# Varying a nanobody against nitrogen regulatory protein P-II

The target is nitrogen regulatory protein P-II from Vallitalea.

Target sequence: MLNCKYILFIVINDVKKSKSVKKKLADLGISRYTVIDTFGLSAIEGCNAKISSKMFNYMNNPDNKKYNKTIFVALPTEEAAISVMDEIEIILDLNSDKTGKGIMFTVPIYKSHGIRI

Starting nanobody, numbered sequentially along the chain: EVQLLESGGGEVQPGGSLRLSCAASGFTVEDSFMSWYRQAPGKQREWVSIIISDTFKLYAESVKGRFTISRDNAKNTLYLQMSSLRAEDTAVYYCARDKVKTIQDIGDPEKLYWGQGTLVTVKP

In silico complex, binder last:
Amino acid sequence: MLNCKYILFIVINDVKKSKSVKKKLADLGISRYTVIDTFGLSAIEGCNAKISSKMFNYMNNPDNKKYNKTIFVALPTEEAAISVMDEIEIILDLNSDKTGKGIMFTVPIYKSHGIRI
Amino acid sequence: EVQLLESGGGEVQPGGSLRLSCAASGFTVEDSFMSWYRQAPGKQREWVSIIISDTFKLYAESVKGRFTISRDNAKNTLYLQMSSLRAEDTAVYYCARDKVKTIQDIGDPEKLYWGQGTLVTVKP
């Protein structure tokens, strides 16, 4: 087990659950994180390489199931990252057989500037 | 106003068990993030464990699987159950209350209210 800080990435494919995830993060004592709008390659399949305009329309469509939100959170230990991940998994139900609901993973931070933990 | 009183320390043989208590007054343990720290002779105080809720608890890697943090909300008391004790667990153990309810600042002593400590000695 590495003795370093970690980033937890939470990819939420059902963007309607992002509010519940944010509420859970607050309940776990997490107030500093970044939220970005993201999409996978399959969401842009069929777009002939001029992805900026089609990507813009795709991301602004409220009914688009291929659009997702990605949250990343800096955490002080591996245990904190894994434990938070386990709590969020309950909300997202990522281990069910019926899922394309998202992914989560952790990344150890080798070296950083500007991270406040 | 805020007071934390640790008890339950003592001498124990390697492999033994001990239960520490922290009686709290001036605030509600249930509404707080409560933690244990320890300080071995000649070393800096190090984080041991934190309880956020009865179902969300974190442990330092060195104690994971051997120590259990818990609380009794009716008695307003925090506990640390220590098992499989080793010589390196010898330290003064401190109860602490987080001034700012966050796990992102674990180990920052300026954000904690501290107890007076209770000594745990594990004989070699």

Every structure and every effect on binding described here is a computed prediction, with no measurement behind it.

## Step 1: Leu58→Ile/Val100→Asp

Does Leu58→Ile in CDR2, together with Val100→Asp in CDR3, make this nanobody stickier to the target? Yes, it is predicted to be stickier.

Leu58 rests against the target's helical residues Glu79 and Ala80. Isoleucine, which branches closer to the backbone, keeps those contacts and adds Ser83. Position 100 has no lasting contact before or after. Nearby, the binder's Trp47 and Glu61 take over from its Tyr59 and Lys64 at target Glu79. The contacts point toward Ile58, but this step cannot separate the mutations. Both pass into the new parent, the best design so far.

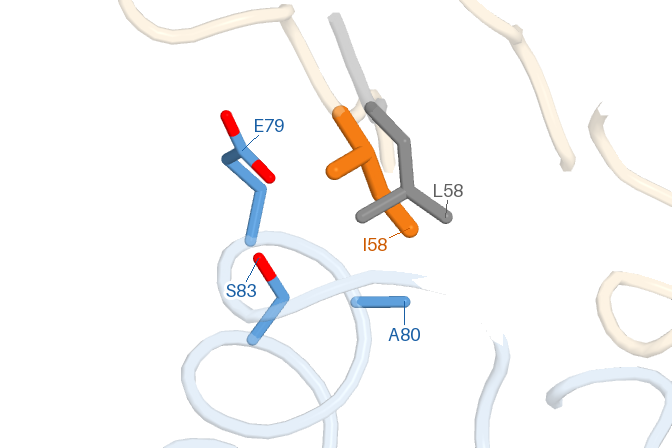
Leu58→Ile, with the old side chain in gray, the new one in orange and target residues Glu79, Ala80 and Ser83 in blue. In every panel, a dashed line is a polar contact in that particular model; the text follows the consensus of the predictions, so the two can differ.

## Step 2: Lys111→Ile

Does the Lys111→Ile variant bind more tightly or more loosely than the parent? Far more loosely, the prediction says.

Lys111, in CDR3, sits near the target's Arg116, so removing its positive charge might seem helpful. Yet the variant cannot be placed reliably on the target, leaving no new contacts to inspect. A greasy, β-branched side chain may disturb the loop's shape here. Lys111 stays.

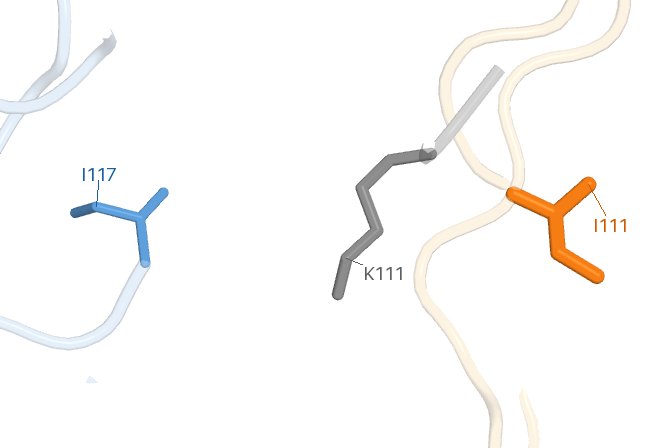
Lys111→Ile, laid onto the parent's pose, beside target Ile117.

## Step 3: Phe56→Asn/Tyr59→His

What happens to binding when CDR2 carries Phe56→Asn/Tyr59→His? Predicted binding deteriorates.

The binder's Phe56 lies against target Leu28, Ser83 and Glu87, while its Tyr59 only grazes target Glu79. The variant has no dependable bound structure. Small, polar asparagine is probably a poor substitute for a broad aromatic ring, though His59 may share the blame. Neither mutation is kept.

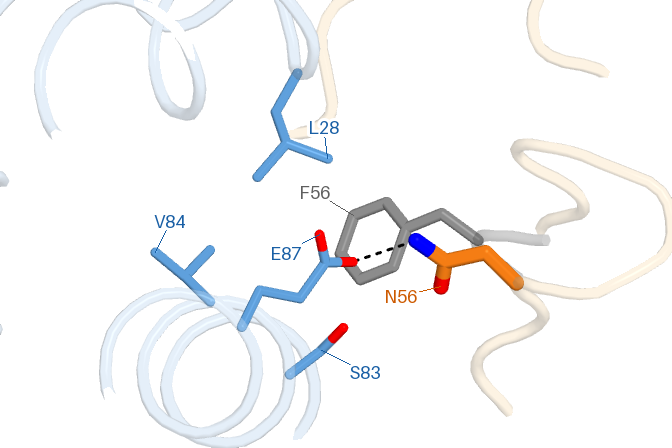
Phe56→Asn among target residues Leu28, Ser83, Val84 and Glu87.

## Step 4: Ile103→Leu

How should the Ile103→Leu variant rank against the parent? About level in predicted binding.

Ile103, in CDR3, makes a backbone-to-backbone hydrogen bond with target Gly29 and nestles against Ile30 and Leu75. Leucine preserves the bond and the Leu75 contact, trading Ile30 for Ala80. This hydrophobic patch seems to accept either shape at the same size. With nothing gained, the parent keeps isoleucine.

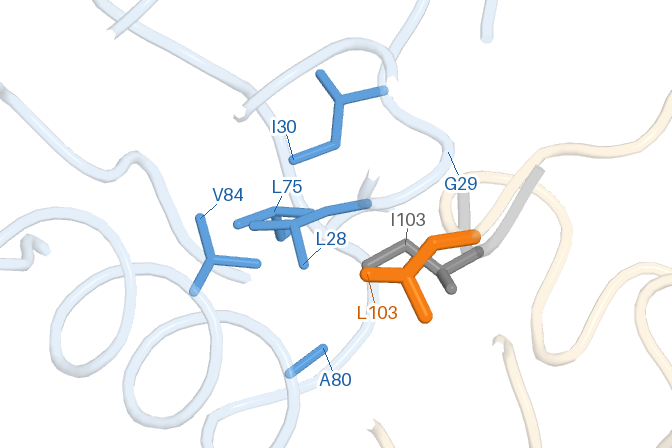
Ile103→Leu with target residues Gly29, Ile30, Leu75 and Ala80.

## Step 5: Ile103→Val

Is the interaction likely to be reinforced by Ile103→Val? No, it is predicted to be undermined.

Valine retains the backbone bond to target Gly29 but loses the packing against Ile30 and Leu75. The binder's Phe33 also leaves target Leu28. One carbon smaller than isoleucine or leucine, valine appears too short to fill the patch, and it is dropped.

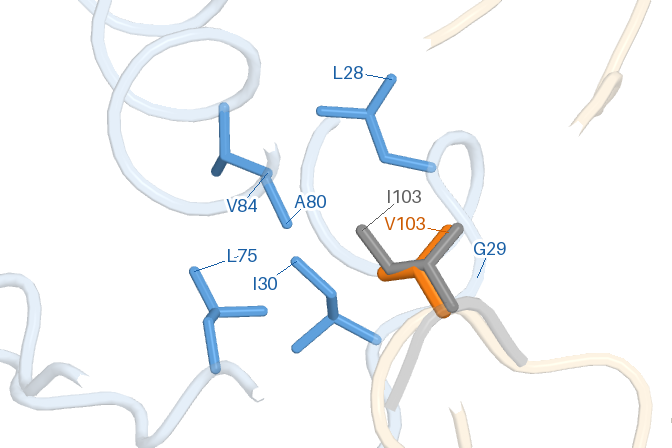
Ile103→Val with target residues Leu28, Gly29, Ile30 and Leu75.

## Step 6: Thr102→Leu/Ile106→His

How does Thr102→Leu/Ile106→His look for binding? Very poor: computed binding deteriorates sharply.

In the parent's CDR3, Thr102 hydrogen-bonds to the backbone of target Gly29, and Ile106 leans on target Pro76. Leucine has no hydroxyl to offer, and histidine puts a polar ring where a hydrocarbon met the proline. Either could be costly, but no trustworthy complex emerges to show how. Both are discarded.

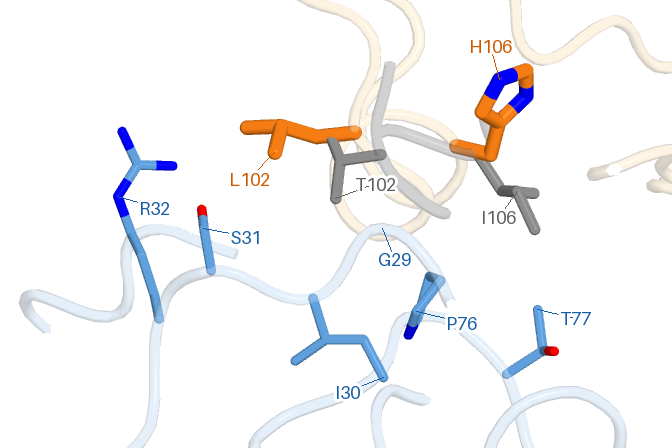
Thr102→Leu/Ile106→His near target residues Gly29 to Arg32, Pro76 and Thr77.

## Step 7: Gly107→Leu

Does Gly107→Leu make the nanobody stickier? Yes, stickier, according to the prediction.

Gly107, in CDR3, has no side chain and no persistent contact with the target. Leucine reaches Leu2 and Lys5 near the start of the target chain, along with Pro76 and Thr77. Covering this extra surface plausibly outweighs a lost contact between the binder's Phe33 and target Leu28. The variant becomes the parent.

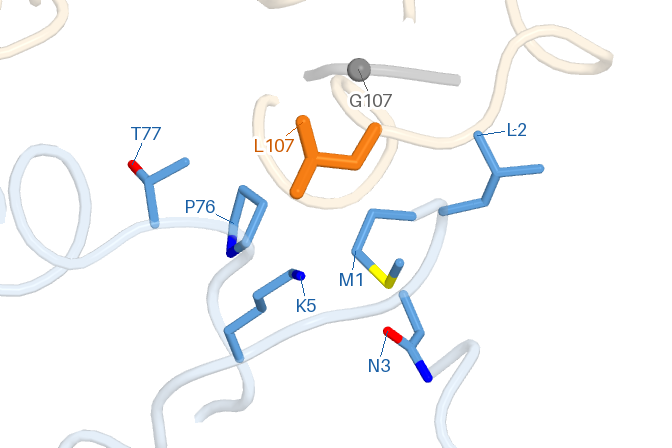
Gly107→Leu with target residues Leu2, Lys5, Pro76 and Thr77.

## Step 8: Ile58→Leu

With Ile58→Leu, does the nanobody hold the target more tightly or more loosely than the parent does? It is predicted to hold more loosely.

Restoring the original CDR2 leucine keeps the contact with target Ala80 but gives up Glu79 and Ser83. The binder's Trp47 also comes off Glu79, and a new salt bridge from its Asp105 to target Arg116 apparently fails to compensate. Because Asp100 is unchanged, this step shows that Ile58 contributes in its own right, probably through a closer fit to the helix. It stays.

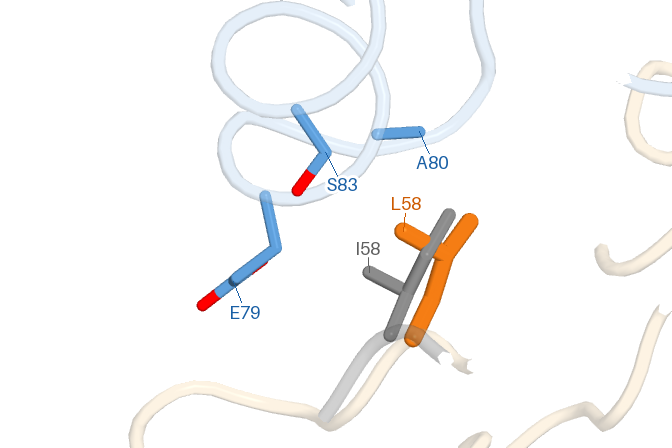
Ile58→Leu beside target residues Glu79, Ala80 and Ser83.

## Step 9: Ile106→Thr

What happens when the binder carries Ile106→Thr? Binding is expected to deteriorate.

Either side chain at this CDR3 position touches target Pro76, and the neighboring binder residue Leu107 even gains target Asn3, so the contacts alone do not explain the decline. Smaller, more polar threonine may simply cover the proline ring less well. Ile106 is retained.

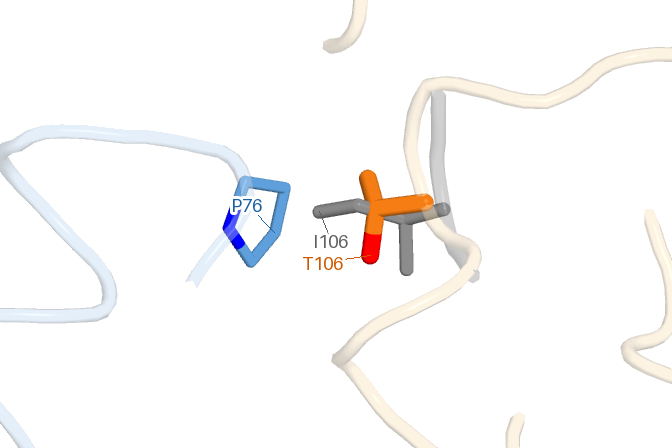
Ile106→Thr next to target Pro76.

## Step 10: Lys111→Gln

Where does Lys111→Gln rank against the parent? Roughly level with it in modelled binding.

Glutamine removes the like charge near target Arg116 and only brushes that residue. The binder's Asp105 gains a salt bridge to Arg116, and its Leu107 reaches target Asn3, without a clear net benefit. Set beside Lys111→Ile, this suggests that a flexible, polar side chain matters more here than the charge. The parent is unchanged.

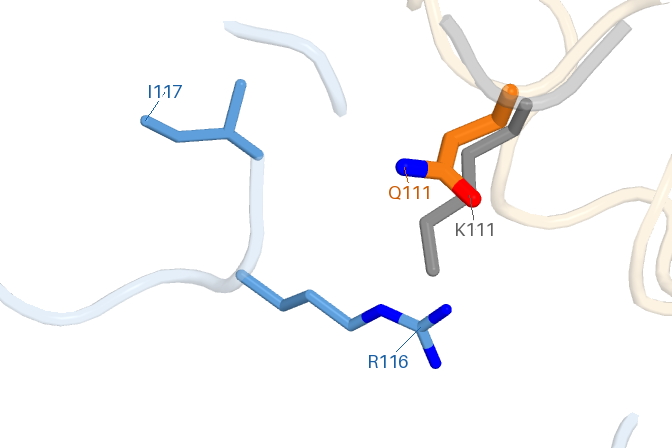
Lys111→Gln near target residues Arg116 and Ile117.

## Step 11: Leu107→Ile

Is Leu107→Ile likely to reinforce the interaction? No, the prediction has it badly undermined.

Isoleucine keeps target Lys5 and Pro76 and picks up Asn3, but loses Leu2 and Thr77. The backbone bond between binder Ile103 and target Gly29 disappears too. Branching next to the backbone may bend CDR3 enough to disturb contacts several residues away. Leucine remains.

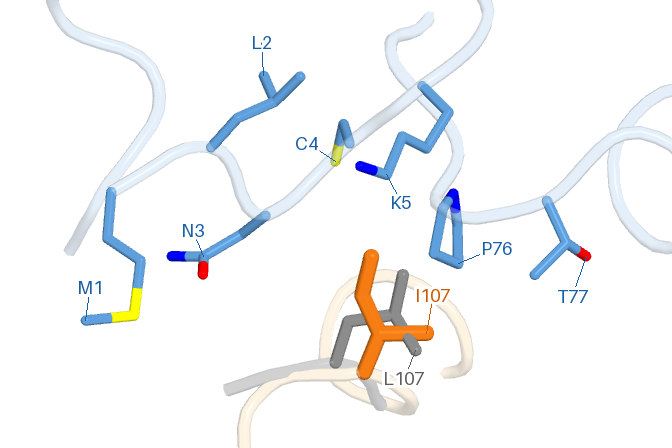
Leu107→Ile with target residues Met1 to Lys5, Pro76 and Thr77.

## Step 12: Leu107→Val

How does Leu107→Val look for binding? Poor, with a large predicted loss.

Where leucine spans target Leu2, Lys5, Pro76 and Thr77, valine reaches only Pro76. It shares isoleucine's β-branch and is smaller, which supports the idea that this site needs bulk farther from the backbone. Valine is set aside.

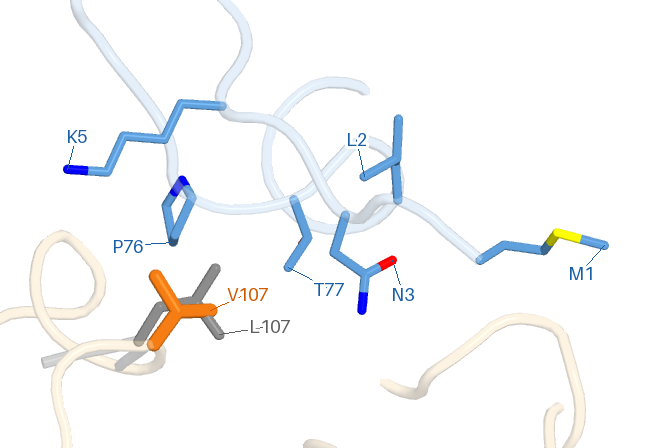
Leu107→Val with target residues Leu2, Lys5, Pro76 and Thr77.

## Step 13: Ile103→Asn/Asp108→Asn

Does Ile103→Asn/Asp108→Asn make the binder stickier? No, it is computed to be far less sticky.

In the parent's CDR3, Ile103 meets the target's hydrophobic Ile30 and Leu75, and Asp108 forms a salt bridge with target Arg116. The mutations make the first position polar and the second neutral. Both interactions could suffer, but the variant's placement is too uncertain to confirm this, and neither mutation can be singled out. The parent stands.

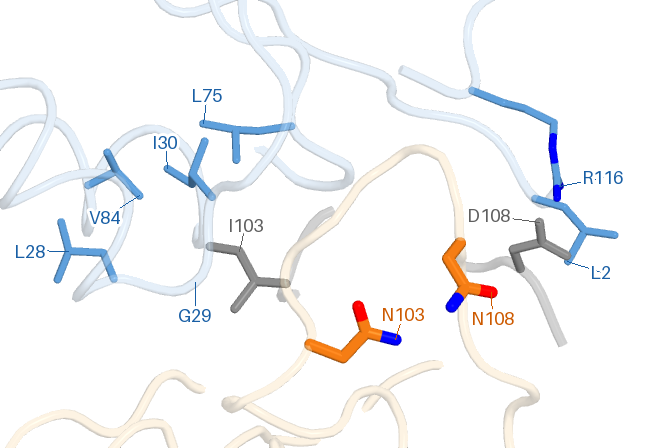
Ile103→Asn/Asp108→Asn, laid onto the parent's pose, with target residues Gly29, Ile30, Leu75 and Arg116.

## Step 14: Phe56→Leu

Is the Phe56→Leu variant a tighter or a looser binder than the parent? Looser, by prediction.

Phenylalanine stretches from CDR2 across target Leu28, Ser83 and Glu87, whereas leucine keeps only Glu87. Elsewhere, the binder's Phe33 shifts from target Gly29 to Leu28, and its Ile103 loses the backbone bond to Gly29. Being hydrophobic seems insufficient here without the ring's breadth, so Phe56 is kept.

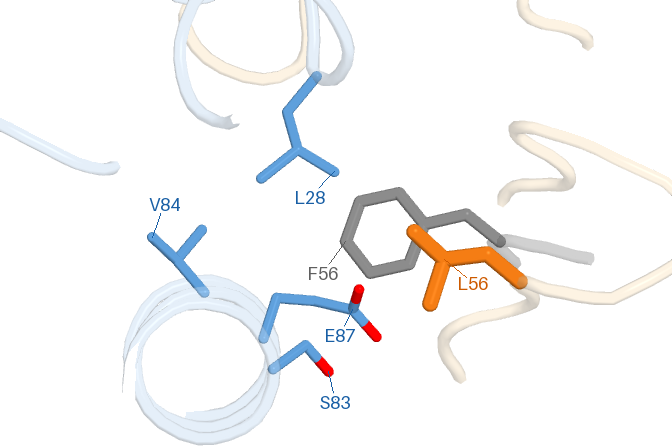
Phe56→Leu among target residues Leu28, Ser83, Val84 and Glu87.

## Step 15: Ile52→Val

What happens to binding with Ile52→Val? Predicted binding improves.

Both side chains at this CDR2 position merely skim target Asp27 and Leu28. The contact that does appear is elsewhere, between binder Leu107 and target Asn3, and it has appeared before without a benefit. The contacts therefore leave the gain unexplained, though a slightly smaller side chain may let its neighbors settle better. Val52 joins the parent.

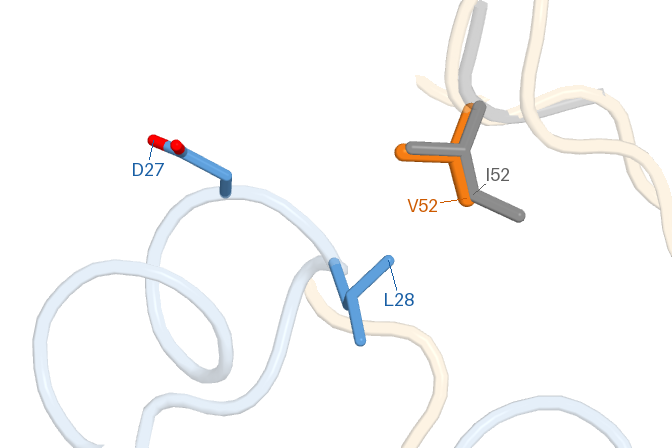
Ile52→Val beside target residues Asp27 and Leu28.

## Step 16: Ile58→Leu alongside Val52

How does Ile58→Leu rank now that the parent carries Val52? Below the parent in predicted binding.

Leucine holds target Glu79 and Ala80 this time but again misses Ser83. The binder's Lys64 gains a salt bridge to Glu79, while its Trp47 loses its packing there and its Glu61 loses a backbone hydrogen bond. Isoleucine's shape seems to suit this helix in both backgrounds, and it stays.

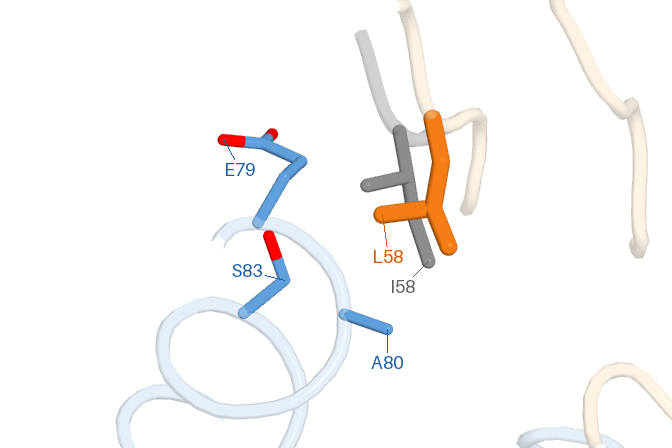
Ile58→Leu with target residues Glu79, Ala80 and Ser83.

## Step 17: Val52→Gly

Is the interaction likely to be strengthened by Val52→Gly? No, it is expected to be much weaker.

Glycine gives up valine's light touch on target Asp27 and Leu28. Although the binder's Phe33 and Glu61 gain contacts, its Phe56 loses target Ser83 and its Leu107 loses target Asn3 and Lys5. Position 52 may act as a support for the binding loops, with isoleucine a little large and glycine leaving a gap. Val52 remains.

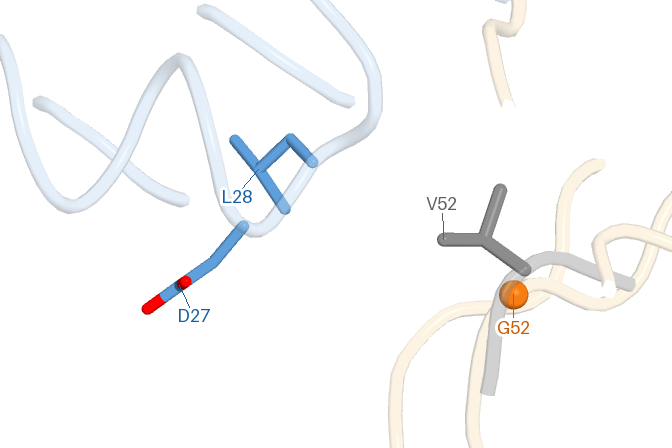
Val52→Gly beside target residues Asp27 and Leu28.

## Step 18: Ile103→Leu/Asp108→Asn

How does Ile103→Leu/Asp108→Asn in CDR3 look for binding? Poor: modelled binding deteriorates.

Leu103 keeps the backbone bond to target Gly29 and the contact with Ile30, but loses Leu75. Asn108 lacks aspartate's salt bridge to target Arg116 and only grazes Met1 and Asn3. Since Ile103→Leu alone is about neutral in step 4, the lost charge is the likelier cause, although that comparison uses an earlier parent. Neither mutation is carried forward.

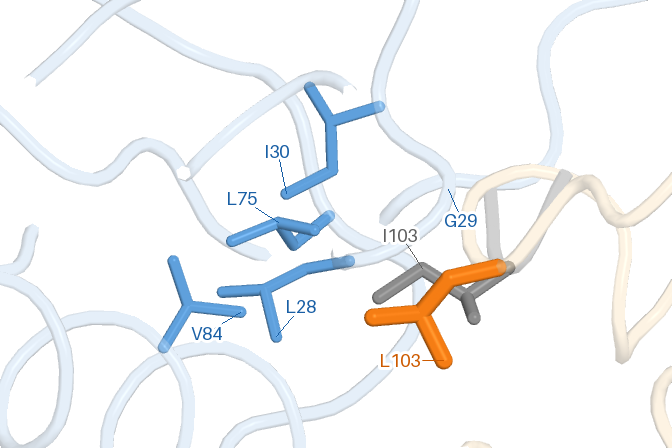
Ile103→Leu with target residues Gly29, Ile30, Leu75 and Val84.

## The resulting nanobody: Ile52→Val/Leu58→Ile/Val100→Asp/Gly107→Leu

The best design overall is the one from step 15. Its predicted binding is far better than the starting nanobody's, and its interface is modelled with moderate confidence.

Final sequence: EVQLLESGGGEVQPGGSLRLSCAASGFTVEDSFMSWYRQAPGKQREWVSIIVSDTFKIYAESVKGRFTISRDNAKNTLYLQMSSLRAEDTAVYYCARDKDKTIQDILDPEKLYWGQGTLVTVKP

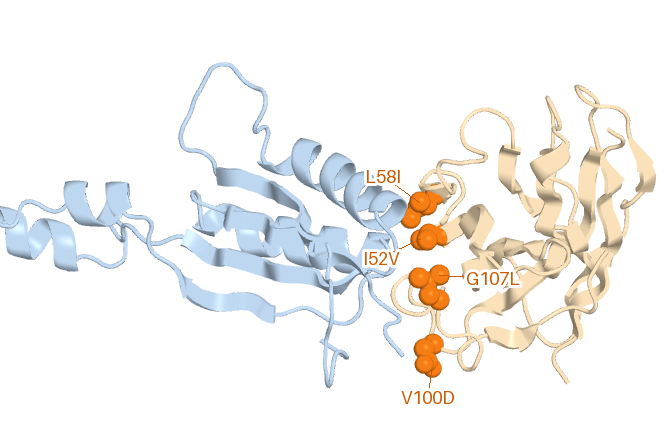
The whole complex, with the target in pale blue, the binder in pale orange and the side chains of Val52, Ile58, Asp100 and Leu107 as orange spheres.

## What this target wants from a binder

The predictions favor a CDR3 that combines hydrogen bonds with well-shaped hydrophobic side chains. Binder Thr102 and Ile103 bond to the backbone of target Gly29, binder Gln104 bonds to the target backbone at Ser31, Arg32 and Ala74, and binder Asp105 pairs with target Arg32. Gln104 and Asp105 are never varied, so their importance rests on contacts alone.

Position 103 does best with isoleucine or leucine near target Leu75, and position 106 with isoleucine on target Pro76. At 107, leucine is favored, spanning the start of the target chain and its Pro76 and Thr77. Aspartate at 108, opposite target Arg116, is probably worth keeping, while 111 accepts lysine or glutamine.

In CDR2, the predictions favor phenylalanine at 56 and isoleucine at 58 against the target helix that carries Glu79, Ser83 and Glu87, with the binder's framework residues Trp47 and Glu61 also meeting Glu79. Valine is preferred at 52, despite little direct contact.

They argue against glycine at 52, leucine at 56 or 58, valine at 103, threonine at 106, isoleucine or valine at 107, and isoleucine at 111. Polar replacements at the hydrophobic contacts also fare poorly, though most are tested only in pairs. Above all, avoid treating leucine and isoleucine as interchangeable: in these predictions, the target favors isoleucine at binder position 58 and leucine at 107, and accepts either at 103.